Our target is an RNA polymerase sigma-70 factor of the ECF subfamily, from Chitinophaga.

Here is the target sequence: MHNQQAIKDLFDSICQQDDMAAYQQLFGIMEAPLIAFIKALVGAEEVAEELYSDLFVKIWARRHTLPAAVQPRNYIYTMARNLALDFLKKERHLHSIEFNDIDPLLVQDQSPTPEEQVISKEMIRKIESAINILPARCRLIFKMVKEDGFKYKEVAALLGISVNTVEVQMSIALKKVAASVKFKTLA

And here is the starting design, a 63-residue minibinder: MSKPEREFLHAKRQLQKLQKERMKELKGLKKERAYAKEMFGFLIEQARKRMLRKLKALEEAAQ

Folding the sequences together gives this model.
């Protein structure tokens, strides 16, 4: 899990110093979460992989035109979403949906992790297994909130769904994770 | 200073300004070309690695 500060440091170095090493590192750390995010929108992993490359061409091309005060994680996800929606318009999978370009309204709220108490390697494996058997959309929403630190409203905006849908999916995911840990085993 | 002299000096300054602007633009384009070469070199390498992983998976499925 990579926090927003690490992403911000790399992004700032790319934008302010033309830092190719930071560019390559950012590509590596964001690949898994962003491909999963794009795949949830476009439905095909091979398309998501192609759009991920296009995203990084675009990041480099725009590095000098980006606001320095923007939270880069949210900005990068918004760029990825726009690439996915542009792809879908060309494939005629979307009705005429008008999305305003959304600057992420970045209200940071740090929630403690639910597993800060006692976590063994075996418990971590159980949690990861439970996450991996979630339906793909549910798993993506859970990871965006718990691993990437997005607020429910941010997830809702990025995925084009209601906040209530995010709440319901998070409830489902949390119940499955709790069941896999067998809460009483650590008492 | 005479009018012809003032007009010459102004023209000379304009010429020098354009020469400097040209050099700055050409230097920037050369630098951007180098960055693009490095950036696409990296992205092509990532795509090549992915292509090879998918080829291996295809070969294993054919067994």
């Amino acid at each position: 899990m990579h926090n927003q500060q690490a992403i911000k440091d790399l992004f700032d170095s790319i934008c302010q110093q033309d830092d190719m090493a930071a560019y390559q590192q950012l590509f590596g750390i964001m690949e898994a979460p962003l491909i999963a995010f794009i795949k949830a929108l476009v439905g095909a992993e091979e398309v998501a992989e192609e759009l991920y490359s296009d995203l990084f061409v675009k990041i480099w091309a725009r590095r000098h035109t980006l606001p320095a005060a923007v939270q880069p994680r949210n900005y990068i996800y918004t760029m990825a979403r726009n690439l996915a929606l542009d792809f879908l318009k060309k494939e005629r999978h979307l009705h005429s949906i008008e999305f305003n370009d959304i600057d992420p309204l970045l209200v940071q709220d740090q929630s403690p992790t639910p597993e800060e108490q006692v976590i063994s390697k075996e418990m971590i494996r159980k949690i990861e297994s439970a996450i991996n058997i979630l339906p793909a959309r549910c798993r993506l929403i859970f990871k965006m909130v718990k691993e990437d630190g997005f607020k429910y409203k941010e997830v809702a905006a990025l995925l084009g769904i209601s906040v209530n849908t995010v709440e319901v999916q998070m409830s489902i995911a949390l119940k499955k994770v709790a069941a896999s840990v067998k809460f009483k085993t650590l008492a | 200073m005479s009018k012809p002299e003032r007009e010459f000096l102004h023209a000379k300054r304009q010429l020098q300004k354009l020469q400097k602007e040209r050099m700055k633009e050409l230097k920037g384009l050369k630098k951007e070309r180098a960055y693009a070469k490095e950036m696409f070199g990296f992205l092509i390498e990532q795509a090549r690695k992915r292509m090879l992983r998918k080829l291996k998976a295809l070969e294993e499925a054919a067994q």

Every structure and every change in binding we discuss is a computer's prediction, not something anyone has observed.

We begin with L43K, on the binder's second helix, where the leucine rests against the target's F27. The predicted effect on binding is strongly unfavorable compared with the baseline, meaning the best design so far, which here is the starting one. The model cannot place this mutant on the target with confidence. Most likely, a charged lysine is costly to bury beside an aromatic ring.

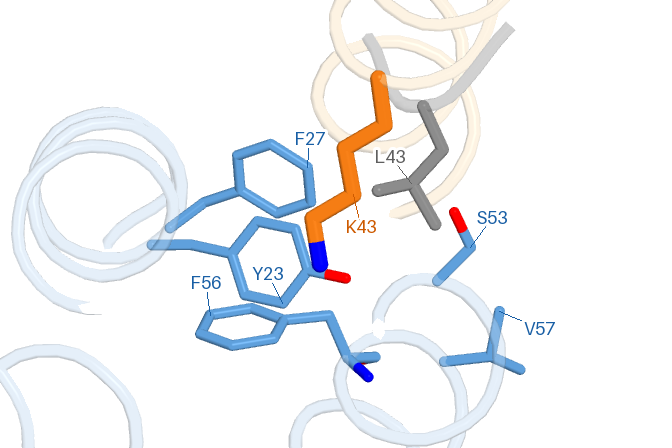
L43K is overlaid on the baseline pose near target Y23, F27, S53, F56 and V57, with the old side chain gray, the new one orange and target residues blue. Here and below, any dashes link polar atoms that lie close in one sampled model; only those that persist from model to model count as bonds in the text.

Now take Q14F, on the binder's first helix, where the glutamine has no regular partner on the target. The predicted interaction is essentially unaffected. The phenylalanine finds no partner either, and a ring presumably has little to offer without a surface to cover.

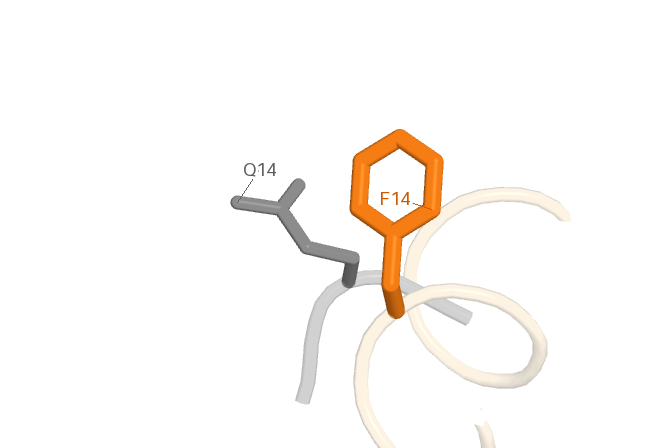
Q14F is shown up close, with no target residue near enough to draw.

Q14M replaces that same unengaged glutamine with methionine. Set against the baseline, this mutant is predicted to be a roughly equivalent binder. Methionine is more flexible than phenylalanine, but it makes no lasting contact, so extra hydrophobicity here seems to buy nothing.

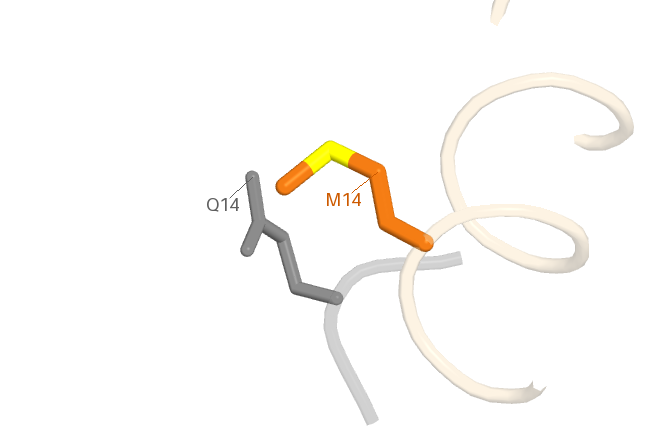
Q14M appears with no target residue in drawing range.

With M39E we return to the second helix, where the methionine nestles among the target's M20, Y23, V57 and W60. The computed effect on binding is severely unfavorable, and no reliable complex emerges. Look at those neighbors: they are hydrophobic or aromatic. A glutamate among them would probably have to shed its water with no positive charge to compensate.

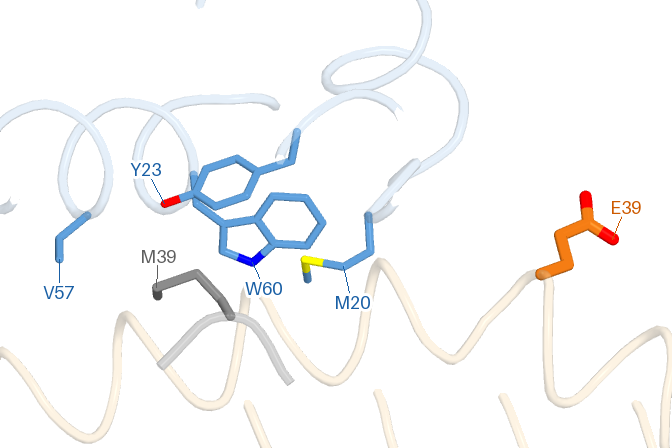
M39E is superimposed on the baseline pose, among target M20, Y23, V57 and W60.

L43A shortens the binder leucine that leans on target F27. The modelled interaction suffers, and the binder's placement becomes uncertain. Alanine brings no charge and suits a helix well, so the likely trouble is size: a methyl group cannot fill the space that leucine did.

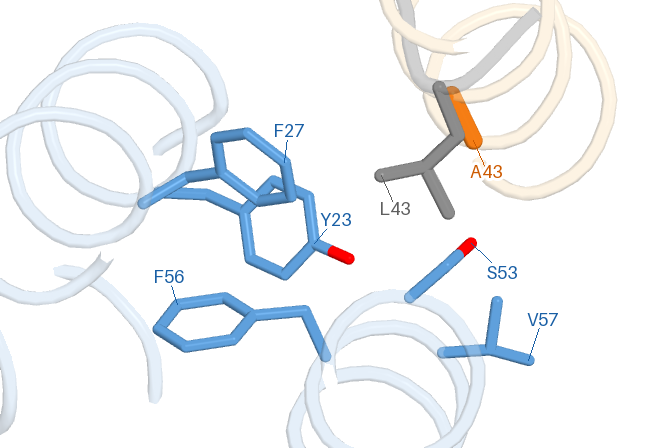
L43A is shown beside target Y23, F27, S53, F56 and V57.

In R13K, we replace a first-helix arginine that has no consistent contact with the target. We get a binder predicted to be about as strong as the baseline. The lysine also stays clear of the target and keeps the positive charge, so there is probably little for the interface to notice.

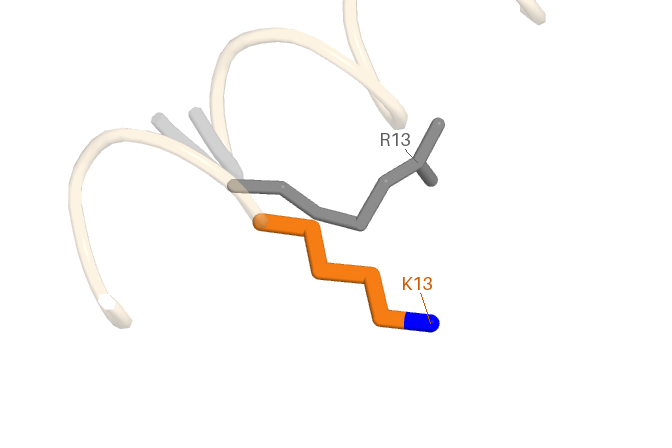
R13K is pictured without target residues, as none lies close enough.

Next comes E38I, on the second helix, where the glutamate lies against the target's M20. The predicted effect on binding is unfavorable. The isoleucine still touches M20, so the contacts don't explain the loss. Perhaps its branched side chain sits less comfortably in the helix, or the negative charge was useful. We keep the glutamate.

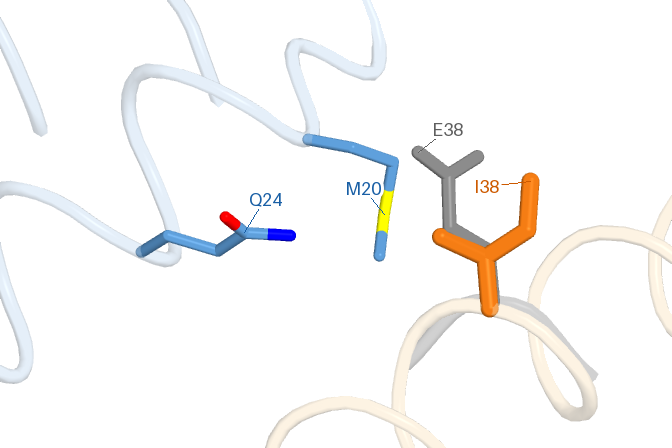
E38I is shown next to target M20 and Q24.

A11Q puts a longer, polar side chain on the first helix, where the alanine has no stable contact with the target. The predicted interaction benefits. The glutamine shows no steady contact of its own in this comparison, but over on the second helix, the binder's Y35 now meets target M20. That suggests an indirect effect on how the binder sits. We carry A11Q forward in the baseline.

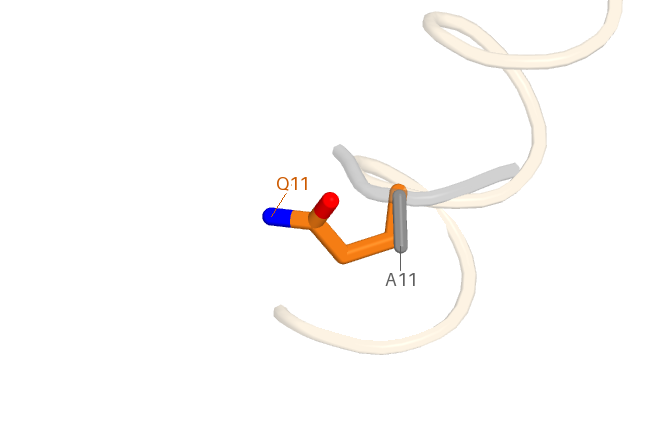
A11Q is shown with the previous binder overlaid on the new pose, and no target residue near enough to draw.

Now we try Q14F with Q11 in place, the glutamine at 14 still making no regular contact with the target. This mutant is predicted to bind more weakly than the baseline. The phenylalanine remains unpartnered, and binder Y35 loses its contact with target M20. Positions 11 and 14 are about a helical turn apart, so the ring may disturb whatever Q11 contributes. Notice that a replacement can be neutral in one background and costly in another.

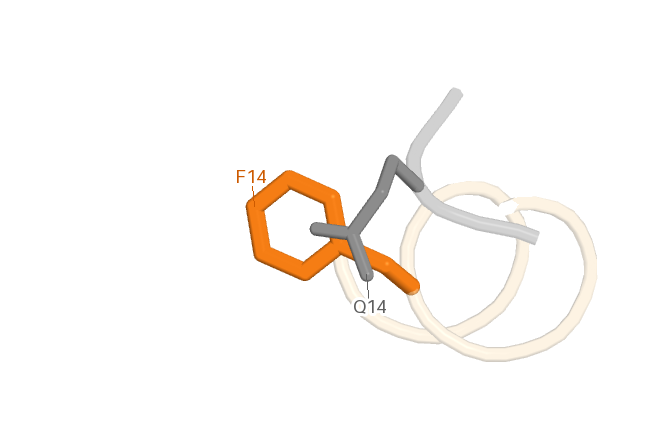
Q14F is shown in the A11Q background, with no target residue in drawing range.

R22Y replaces an arginine farther along the first helix, again one without a settled partner on the target. The computed effect on binding is essentially nil. The tyrosine doesn't engage the target either, which suggests that neither charge nor ring matters much here.

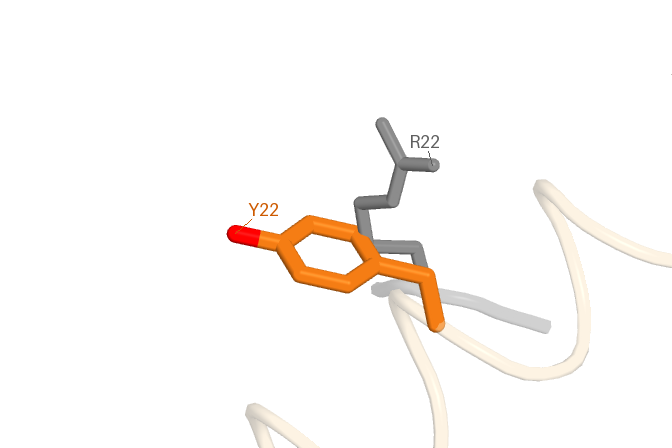
R22Y is seen up close, too far from the target for any of its residues to appear.

E32K reverses a charge on the second helix, where the glutamate forms a salt bridge with R63 in a target loop. The modelled interaction suffers. The lysine holds on to nothing, and the binder's Y35 and M39 both lose touch with target M20. We can infer that the salt bridge helps pin down this end of the helix, whereas a lysine would be repelled by the arginine.

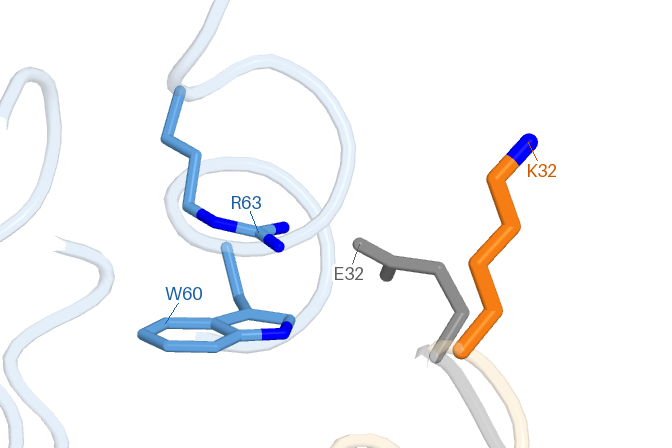
E32K is shown with target W60 and R63.

M39P takes us back to the binder methionine surrounded by target M20, Y23, V57 and W60. Against the baseline, this is predicted to be a far weaker binder, and the model settles on no trustworthy arrangement. Like glutamate, proline probably fails to supply the long nonpolar side chain this site needs. It also lacks a backbone amide hydrogen, so it may bend the helix as well.

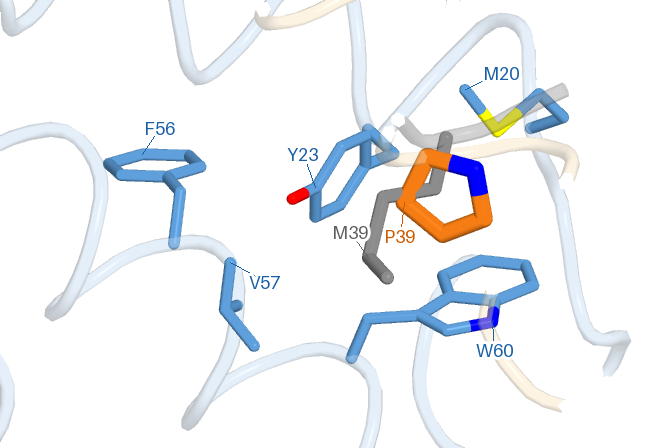
M39P is shown amid target M20, Y23, F56, V57 and W60.

K17E is a charge reversal on the first helix, at a lysine with no persistent target contact. The predicted effect on binding is negligible. The glutamate is just as unattached, so the sign of a charge seems to matter little at this position.

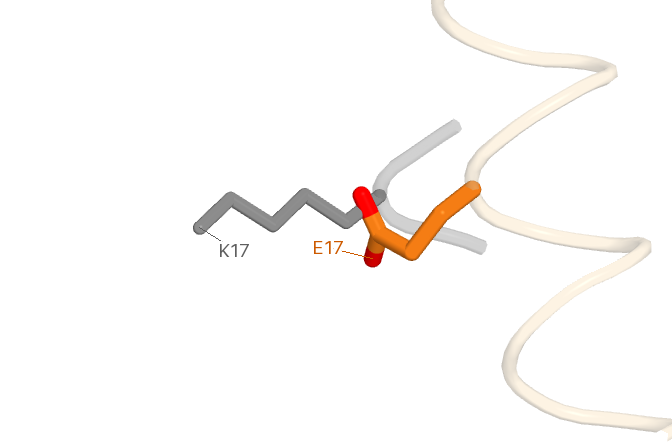
K17E appears with no target residue close enough to include.

Consider L43Q, which swaps the leucine against target F27 for a neutral, polar side chain. The predicted interaction suffers badly. Yet the glutamine makes hydrogen bonds to the target's Y23 and S53, including the S53 backbone, and presses against that serine. What it gives up is F27. Those hydrogen bonds apparently cannot repay the lost contact with the ring and the cost of burying an amide.

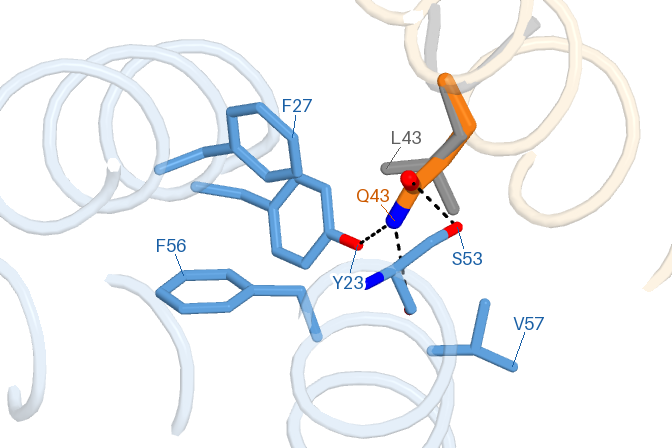
L43Q is shown among target Y23, F27, S53, F56 and V57.

K27G falls in the loop between the binder's helices, where the lysine has no sustained contact with the target. Compared with the baseline, this mutant is predicted to be a much stronger binder. The glycine itself stays off the target, but binder E7, on the first helix, now lies against target E46 and near E49. Those are all negative charges, so the new contacts hardly explain the gain. Possibly glycine's backbone freedom eases the turn and lets the helices settle better. K27G joins A11Q in the baseline.

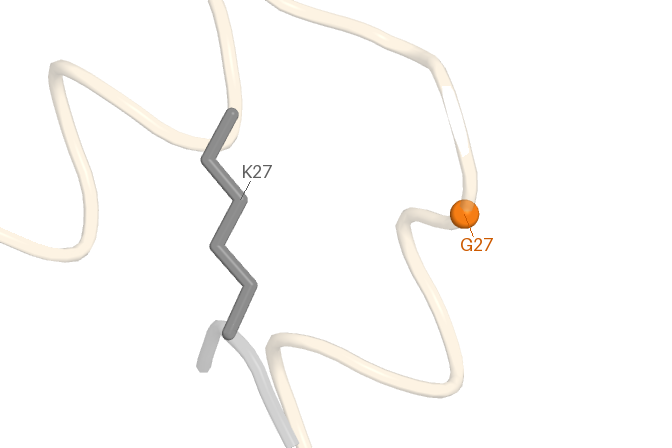
K27G is shown with the previous binder superimposed on the new pose, and no target residue in drawing range.

L15K changes a first-helix leucine that only grazes the target's S53. The computed effect on binding is strongly unfavorable. The lysine makes no lasting target contact, and binder E7 leaves its place by target E46 and E49. So faint a contact is unlikely to account for so large a loss. My guess is that the leucine helps hold the binder's helices together, a job poorly suited to a charged residue.

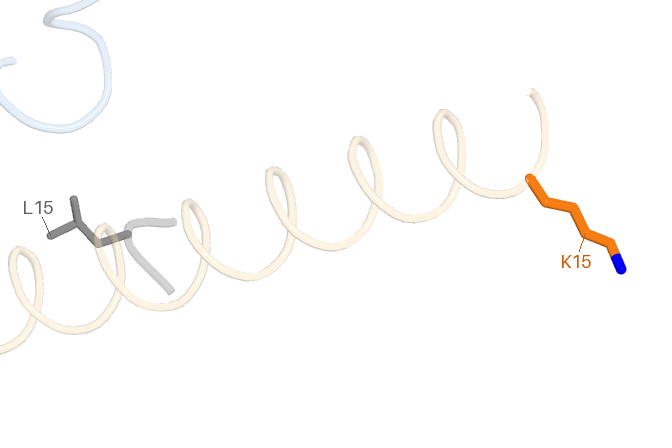
L15K is shown with the baseline binder overlaid on the mutant's pose, and no target residue near enough to draw.

F42S removes a ring from the second helix, one that lies across the target's Y23, Q24 and F27. The modelled interaction suffers heavily, and we no longer get a dependable placement for the binder. A small, polar serine presumably leaves that largely aromatic surface uncovered.

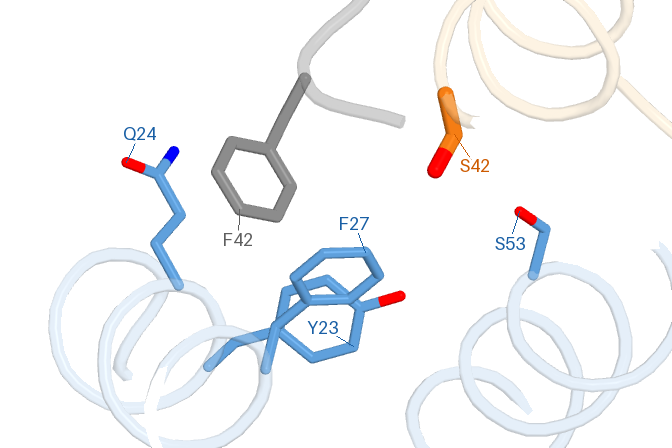
F42S is overlaid on the baseline pose, near target Y23, Q24, F27 and S53.

L43H puts a histidine in place of the binder leucine that contacts target F27. Set against the baseline, this mutant is predicted to bind about equally well. The histidine hydrogen-bonds to target Y23 and S53 and fits against F27, S53 and V57, while binder Q11 gains a hydrogen bond to S53. Unlike glutamine, it keeps F27, and unlike lysine, it can readily be neutral. That may be why it is tolerated, although the baseline has changed since those mutants. The added contacts bring no clear gain, so the leucine stays.

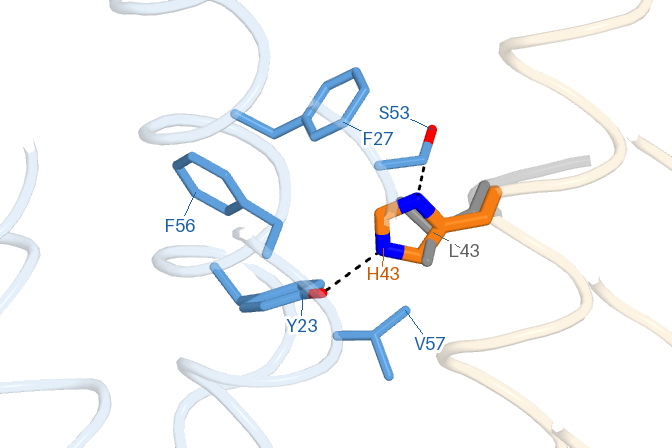
L43H is shown alongside target Y23, F27, S53, F56 and V57.

The best design overall, then, is A11Q/K27G, with a confidently modelled interface and predicted binding far stronger than at the start.

Here is its sequence: MSKPEREFLHQKRQLQKLQKERMKELGGLKKERAYAKEMFGFLIEQARKRMLRKLKALEEAAQ

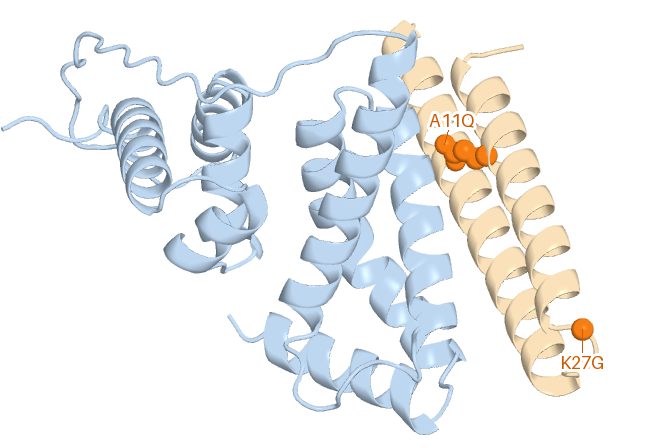
The whole final complex has the target in pale blue and the binder in pale orange, with orange spheres marking A11Q and K27G.

So what does this target want? The predictions favor a helix that covers its hydrophobic patch of M20, Y23, F27, V57 and W60. On the binder, that means a long nonpolar side chain at 39, a large ring at 42, and an uncharged residue at 43 that stays against F27, with leucine and histidine both serving. Binder Y35, F40 and Q46 extend that coverage, though we never varied them, and glutamate is preferred over isoleucine at 38.

Around the patch, the models favor complementary charges. Binder E32 pairs with target R63, binder R50 and R53 with target E31, and binder K54 with target E49. In the final model, the binder's first helix adds hydrogen bonds from H10 to target E50 and from Q11 to target E49. The predictions also favor glycine at 27 and leucine at 15, probably for the binder's own shape, while the replacements tried at 13, 17 and 22 make little difference.

What they tell us to avoid is a charge at 39 or 43, proline at 39, small side chains at 42 or 43, lysine at 15 or 32, and phenylalanine at 14 alongside Q11. And they warn against trading away contact with the target's F27 for new hydrogen bonds.